# Shaping a nanobody against a Rhodococcus HNH motif protein

The surface covered by this binder consisted mostly of loops, bordered by short stretches of helix and strand, and it mixed hydrophobic side chains with charged ones. It belonged to an HNH endonuclease signature motif containing protein from Rhodococcus, of which the sequence below may be just one domain. All structures and binding effects were predicted by computation, and none was measured.

Target sequence: MHTVTELPINMQTKVTEIDRGHTSQCWEWQGATSNRGYGQVGRNGKTCSTHVVAYVELVGPIPDGLQIDHLCRNRKCCNPEHLEPVTGRVNCSRSIQATKIRCHKGHPLAGANLIIKKRPNGLQIRNCRVCTLETQRRHRERTGTVGRYNTADRVRKILAAAELAVAS

Starting nanobody (VHH): QVQLQESGGGLVQAGGSLRLSCAASGSTSRIFYMGWYRQAPGKEREFVAGIRGIRRTDYADSVKGRFTISRDNDTVYLQMNSLKPEDTAVYYCAAERLRPLTPGGYDTYWGQGTQVTVSS

A model of the two together, with the target as the first chain:
């Protein structure tokens, strides 16, 4: 339906179509990015976000009070099929952090390894217990209190139980 | 879902003007196309004008130079000038809304139509 050739000319030449495991390809911006990783392009003498320009040009005006979210979670993507106007609350709830089944080190976020913290705003944070224990251990080593908390066997048992919870 | 409501139809003398409006409501956030179609008695529905995004317009040859389509948020307008008796028809608004993460996938929605009658 939409193609990269429908983008403004100054965007078409800096977009690469990339398969990132979705039902359609990301249109990944290859030019300048903001410090938060969003694509940037010049338009009418001003710097604009590439996904916002793509949405407005190919889909239509953004409803008042909304911002454009990446359904694909690729901040450089400007494929309008991967873009949705949302409130900030919906955007936070749909973050990759909220849908992860493994932490950044690959530990299963399940069973004995999953810590759920509720925020005052009703959102939940899913933390890795093993990563928390490791952070606490490194802190104790810096302060000279190491030795009272041998966690090796505990970590092994936590991960074994968590892998079983993911597999079931 | 998307609901479309047309307005602005009526009776006008040849050479006159009318402005049609179509307001979209409901799940409108991914509407990428809005357009106007018309159906005269005993004839098939035909394309009149369409707008993709905010500025990519297209017109049927029979209305070029006389009709102008425009869009403001979720409302599309059709300015009809120099109206002729052959423009008499029921005018329908249509919208196409993208399905997320579906290659080429979209849904089409139609309004109920508004009568335009151009007298000689």
């Amino acid at each position: 339906m939409h193609t990269v050739t429908e983008l403004p000319i100054n965007m078409q030449t800096k977009v690469t179509e990339i398969d990132r495991g979705h039902t359609s390809q990301c249109w990944e911006w290859q030019g300048a990015t903001s410090n938060r990783g969003y694509g940037q392009v010049g338009r009418n003498g001003k710097t604009c976000s590439t996904h916002v320009v793509a949405y407005v040009e190919l889909v239509g005006p953004i409803p008042d009070g909304l911002q454009i979210d990446h359904l694909c979670r690729n901040r450089k993507c400007c494929n309008p099929e991967h873009l949705e106007p949302v409130t900030g609350r919906v955007n936070c709830s749909r973050s990759i952090q909220a849908t992860k089944i493994r932490c950044h080190k690959g530990h299963p976020l399940a069973g004995a390894n999953l810590i759920i913290k509720k925020r005052p705003n009703g959102l939940q944070i899913r933390n890795c217990r093993v990563c928390t224990l490791e952070t606490q251990r490194r802190h104790r080593e810096r302060t000279g209190t190491v030795g009272r908390y041998n966690t090796a066997d505990r970590v092994r048992k936590i991960l074994a139980a968590a892998e079983l919870a993911v597999a079931s | 879902q998307v609901q479309l409501q047309e307005s602005g139809g009526g009776l006008v003398q040849a050479g006159g003007s009318l402005r049609l409006s179509c307001a979209a409501s409901g799940s409108t956030s991914r509407i990428f196309y809005m357009g106007w179609y018309r159906q005269a008695p005993g004839k098939e529905r035909e394309f009149v004008a369409g707008i993709r995004g905010i500025r990519r317009t297209d017109y049927a040859d029979s209305v070029k130079g006389r009709f102008t389509i425009s869009r403001d948020n979720d409302t599309v307008y059709l300015q009809m000038n120099s109206l002729k008796p052959e423009d008499t028809a029921v005018y329908y608004c249509a919208a196409e809304r993208l399905r997320p993460l579906t290659p080429g996938g979209y849904d089409t929605y139609w309004g109920q139509g508004t009568q335009v009658t151009v007298s000689s």

Residues were numbered sequentially along each chain rather than by an antibody scheme. Every mutation was in the binder, and each variant was built from and compared with the current lead, the best design up to that point. The starting nanobody had no reliably predicted placement on the target.

## Across the three CDR loops

The first variant, I31K+Y106F, put a charge into CDR1 and removed a hydroxyl from CDR3, at positions with no assignable contacts. The modelled interaction got weaker. The variant could not be placed reliably either, so no contact explained the difference.

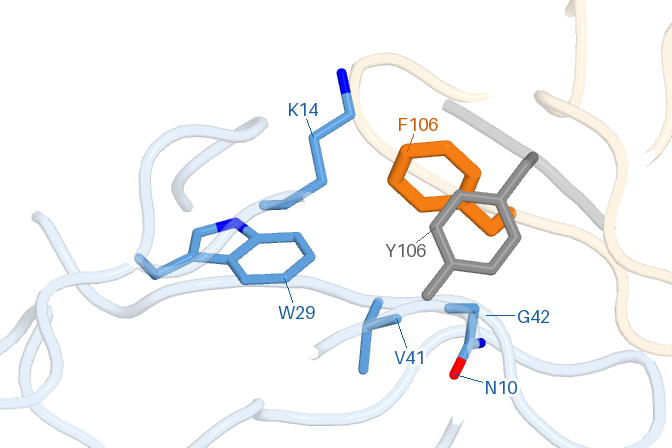
Y106F near target N10, K14 and W29, with the old binder laid onto the new pose, the old side chain gray, the new one orange and target residues blue. Here and below, any dashes link polar atoms that lie close in one sampled model; a bond that most other predictions lack is treated as absent in the text.

R55S+T102E removed a positive charge from CDR2 and added a negative one to CDR3, where neither old residue had a known partner. A weaker modelled interaction followed. With the placement still uncertain, the loss could not be traced to any particular charge pair.

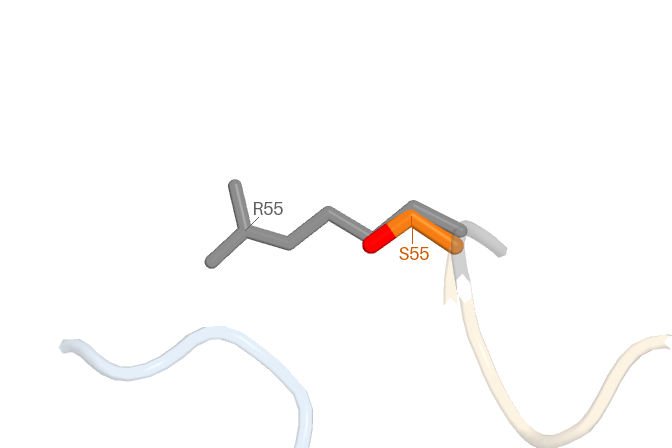
R55S, with the old binder laid onto the new pose and no target residue close enough to draw.

S29R+G53A+G104F enlarged one small residue of undetermined contacts in each CDR. This weakened the modelled interaction. Replacing glycines restricts the shapes a loop can adopt, but no dependable complex emerged to show whether that mattered.

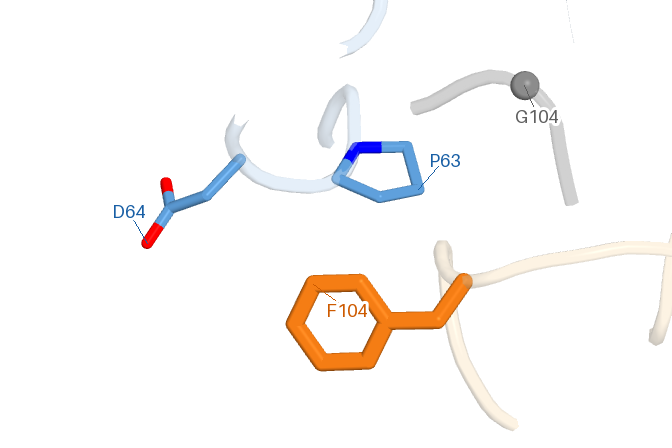
G104F near target P63 and D64, with the old binder laid onto the new pose.

S29L+G53I gave two of those same positions, in CDR1 and CDR2, hydrophobic side chains. The modelled interaction was again weaker than the starting design's. The added nonpolar surface found no convincing partner.

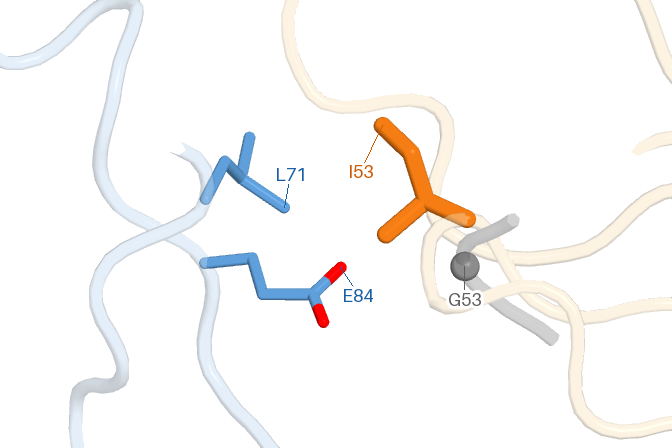
G53I near target L71 and E84, with the old binder laid onto the new pose.

F32I+P100L exchanged an aromatic ring in CDR1 and a rigid proline in CDR3 for branched aliphatic residues. What the originals touched was unknown. The modelled interaction lost strength, and the binder's position remained too uncertain to say why.

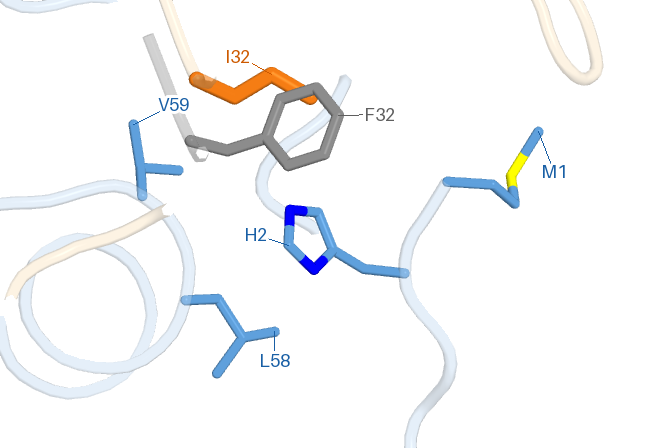
F32I with target M1, H2, L58 and V59.

## CDR2 and its neighbouring loops

I54G+R55Y+L98N rewrote two adjacent CDR2 residues and made a CDR3 leucine polar, all at positions without established contacts. The result was a weaker modelled interaction. No trustworthy arrangement appeared in which to separate the three effects.

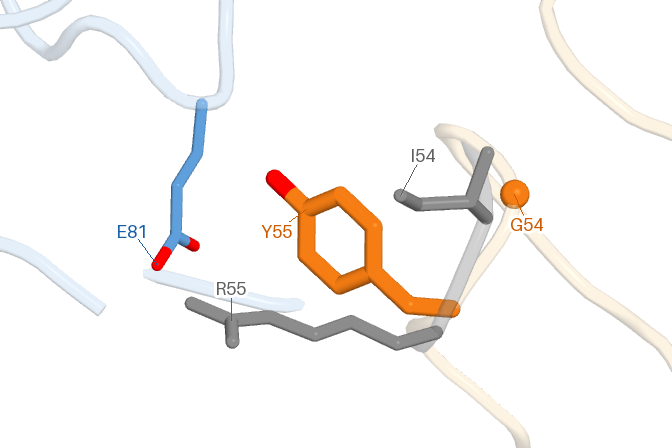
R55Y and I54G near target E81, with the old binder laid onto the new pose.

R55Y+G104Y placed tyrosines in CDR2 and CDR3, replacing an arginine and a glycine whose partners were unresolved. The modelled interaction weakened. Tyrosine often serves antibodies well because it can both pack and hydrogen-bond, but here it brought no well-defined interface.

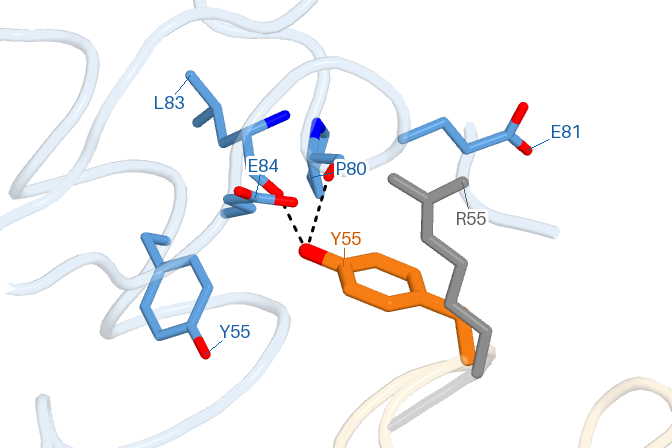
R55Y near target Y55, P80, E81, L83 and E84, with the old binder laid onto the new pose.

L101Q+Y106V stayed within CDR3, trading a leucine for a polar amide and a tyrosine for a small hydrophobe. Neither original had a defined contact. This pair also made the modelled interaction weaker, with no reliable structure to supply a reason.

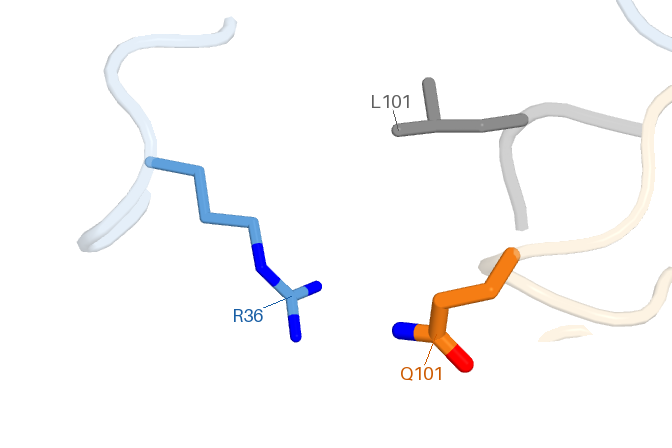
L101Q near target R36, with the old binder laid onto the new pose.

R30K+L101I was conservative, preserving a positive charge in CDR1 and a hydrophobic residue in CDR3, both without identified partners. The modelled interaction came out weaker. The placement stayed unresolved, and the starting design remained the current lead.

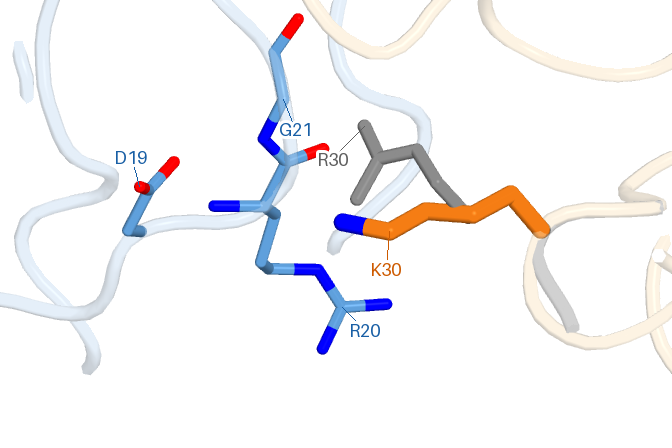
R30K near target D19, R20 and G21, with the old binder laid onto the new pose.

R52K+I54V+P103M shortened two CDR2 side chains and replaced a CDR3 proline with flexible methionine. None of the old residues had assignable contacts. The modelled interaction became far stronger, and this variant took over as the current lead.

The binder now had a credible placement. Its K52 formed a salt bridge with target E6 and a hydrogen bond to the backbone of target M1. Binder V54 packed against target G60, while binder M103 only grazed target T23. Lysine's charged amino group plausibly suited a spot offering both a carboxylate and a backbone acceptor, but the three mutations arrived together and none could be credited alone.

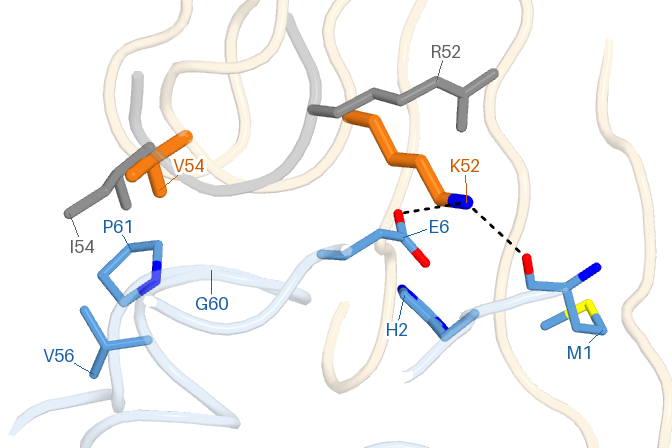
I54V and R52K with target M1, H2, E6, V56, G60 and P61.

S29T+Y33R altered CDR1, where binder S29 rested against target P85 and binder Y33 had no consistent contact. The modelled interaction strengthened, and both mutations were carried forward. T29 still lay against target P85, and R33 still lacked a steady partner. Threonine's extra methyl group may have fitted the proline ring better, but the contacts did not explain the gain.

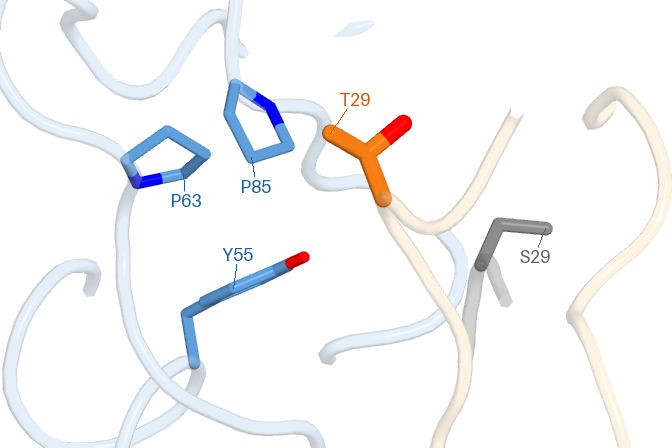
S29T with target Y55, P63 and P85.

## Around the target's N-terminus

F32G+R56K+Y106S changed a residue in each CDR. Binder F32 had packed against target H2 and V59, and binder Y106 against target M1. Binder R56 had lain along target E6 and hydrogen-bonded to its backbone. The modelled interaction got much weaker.

G32 only brushed target L58 and V59, and K56 kept just a faint touch on target E6, although S106 still packed against target M1. Losing the phenyl ring probably left a gap, and lysine, despite its matching charge, did not reproduce arginine's hydrogen bond. Either loss could have contributed.

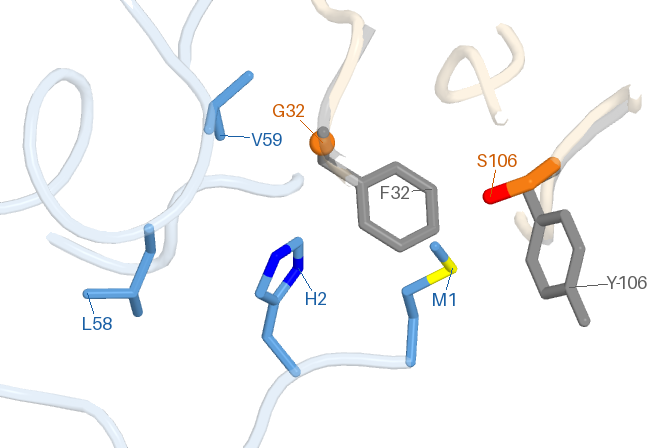
F32G and Y106S with target M1, H2, L58 and V59.

R56I+L98N replaced the CDR2 arginine that engaged target E6 and the CDR3 leucine that packed against target H2 and E81. The modelled interaction dropped sharply in strength, and the binder could no longer be placed reliably. Isoleucine's side chain cannot hydrogen-bond, and asparagine offers little nonpolar surface, so each residue may have been a poor match for its site.

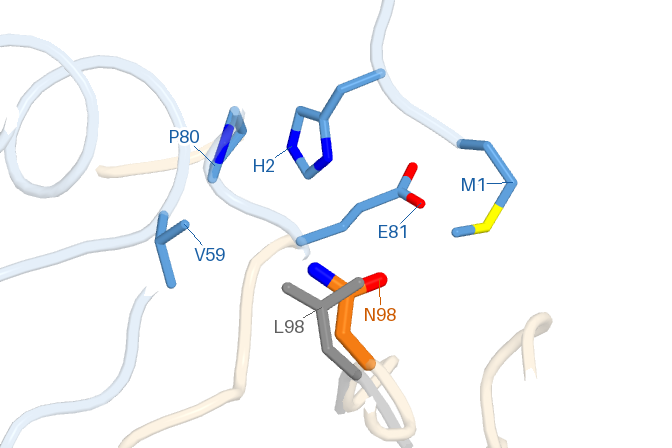
L98N with target M1, H2, V59, P80 and E81, with the variant laid onto the earlier design's pose.

R30G+T102G+Y106K removed side chains from CDR1 and CDR3 and introduced a lysine. Binder R30 had hydrogen-bonded through its own backbone to target Y55, bonded to the backbone of target L83 and packed against target E84. Binder T102 had rested on target T99, and binder Y106 on target M1. A far weaker modelled interaction resulted, with no dependable placement. Losing the well-connected arginine was a plausible cause, though two new glycines could also have loosened the loops.

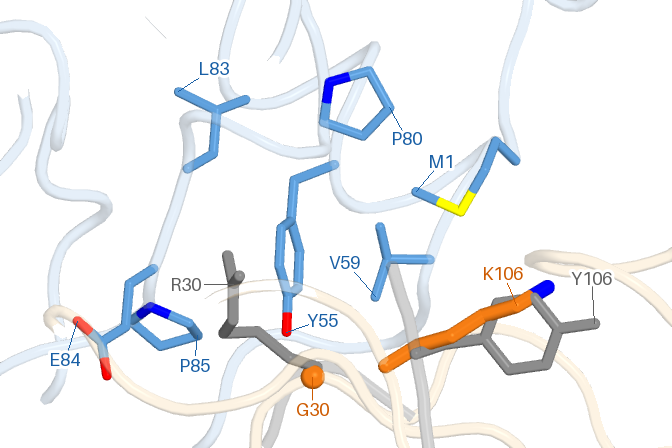
R30G and Y106K with target M1, Y55, V59, P80, L83, E84 and P85, with the variant laid onto the earlier design's pose.

L98M+Y106K paired the same lysine with a methionine, both in CDR3. Binder L98 had contacted target H2 and E81, and binder Y106 had contacted target M1. The modelled interaction got stronger, and this variant became the current lead.

M98 packed against target V59, P80 and E81, and K106 maintained the contact with target M1. Unbranched, flexible methionine may have reached the valine and proline more easily than leucine did, though its share of the gain was not isolated. Lysine at 106 was evidently acceptable here, which suggested that the glycines had caused the previous variant's loss.

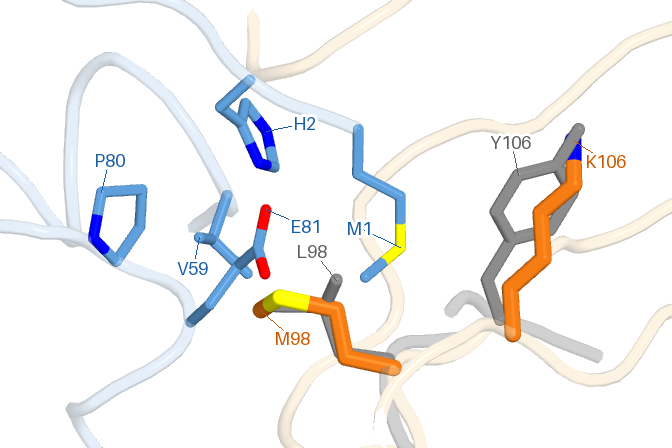
L98M and Y106K with target M1, H2, V59, P80 and E81.

## The target's central helix and nearby loops

F32I+R55Q+G104P again touched every CDR. Binder F32 had packed against target M1, H2 and V59, and binder G104 had made glancing contact with target T23. Binder R55 had formed a salt bridge with the helix residue E57 of the target, while sitting near the like charge of target R43.

The modelled interaction weakened greatly, and the placement became uncertain. Glutamine would have removed the salt bridge along with any repulsion, isoleucine lacked the broad face of the ring, and proline may have distorted CDR3. These explanations could not be separated.

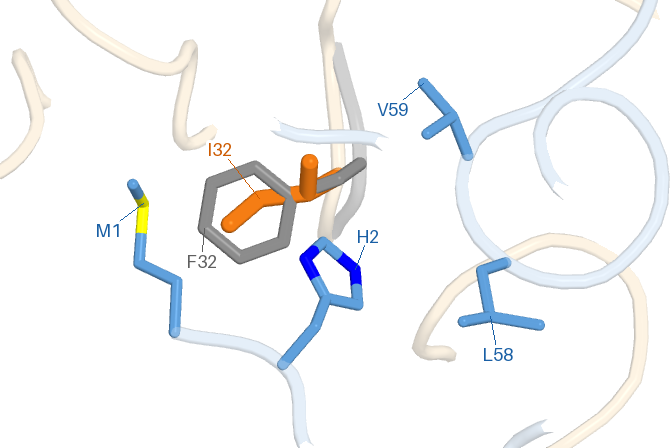
F32I with target M1, H2, L58 and V59, with the variant laid onto the earlier design's pose.

R30P+R55N replaced two arginines. In CDR1, binder R30 had hydrogen-bonded to target Y55 and to the backbones of target E81 and L83, and had packed against target E84. In CDR2, binder R55 had paired with target E57. The modelled interaction was much weaker, and no reliable complex remained. Proline has neither a backbone NH nor a side-chain donor, and asparagine is short and neutral, so both sets of polar contacts were probably compromised.

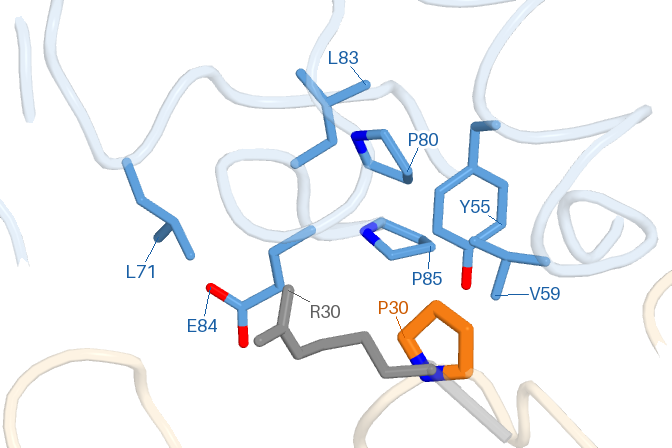
R30P with target Y55, V59, L71, P80, L83, E84 and P85, with the variant laid onto the earlier design's pose.

G53V+L101N added bulk to CDR2 and polarity to CDR3. Binder G53 had lightly touched target E57, L58 and V59. Binder L101 had nestled among target H22, L71, C72 and H82, with its backbone hydrogen-bonded to target T23. The modelled interaction got far weaker, and the placement lost its definition. Valine may have crowded a close approach to the helix, while asparagine would likely have filled the leucine's niche poorly.

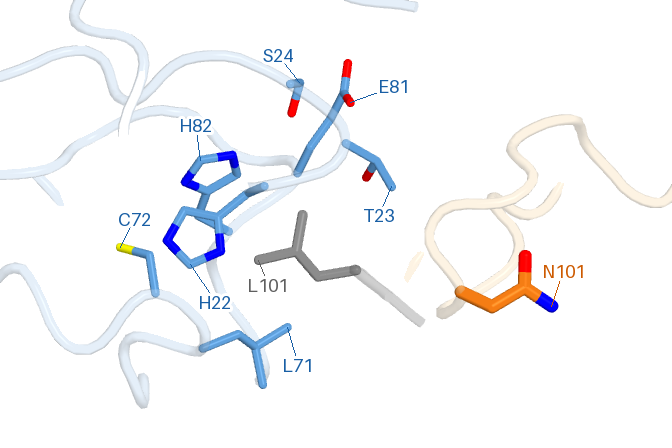
L101N with target H22, T23, S24, L71, C72, E81 and H82, with the variant laid onto the earlier design's pose.

## The interface as a whole

The best design overall was the lead produced by L98M+Y106K, which carried S29T+Y33R+R52K+I54V+L98M+P103M+Y106K relative to the start. Its modelled interaction was far stronger than the starting nanobody's, and its interface was predicted with confidence.

Best design: QVQLQESGGGLVQAGGSLRLSCAASGSTTRIFRMGWYRQAPGKEREFVAGIKGVRRTDYADSVKGRFTISRDNDTVYLQMNSLKPEDTAVYYCAAERMRPLTMGGKDTYWGQGTQVTVSS

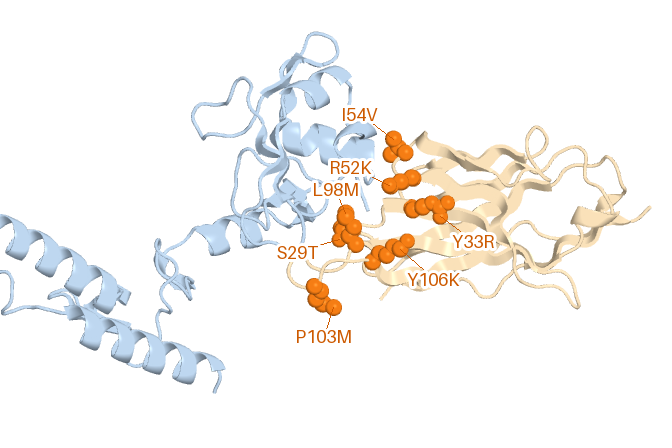
The whole final complex, with the target pale blue, the binder pale orange and side chains that differ from the start as orange spheres.

The predictions favored long, positively charged binder residues that could pair with carboxylates or donate hydrogen bonds to exposed backbone. Binder R30 engaged target Y55, E81, L83 and E84, binder K52 reached target M1 and E6, binder R55 paired with target E57, and binder R56 lay against target E6. The framework also took part, with binder R71 bonding to the backbone of target V59 and binder N73 packing against target P61.

Between these polar contacts, the predictions favored shaped hydrophobic side chains: an aromatic ring at binder position 32 against target M1, H2 and V59, methionine at 98 against target V59 and P80, and leucine at 101 among target H22, L71, C72 and H82. Threonine at binder position 29 sat well against target P85, while position 106 contacted target M1 with quite different side chains.

Because mutations always came in groups, the cautions were inferences. The predictions favored leaving the arginines at binder positions 30, 55 and 56 in place, keeping glycine at 53, preserving the ring at 32, and avoiding small polar residues at 98 and 101.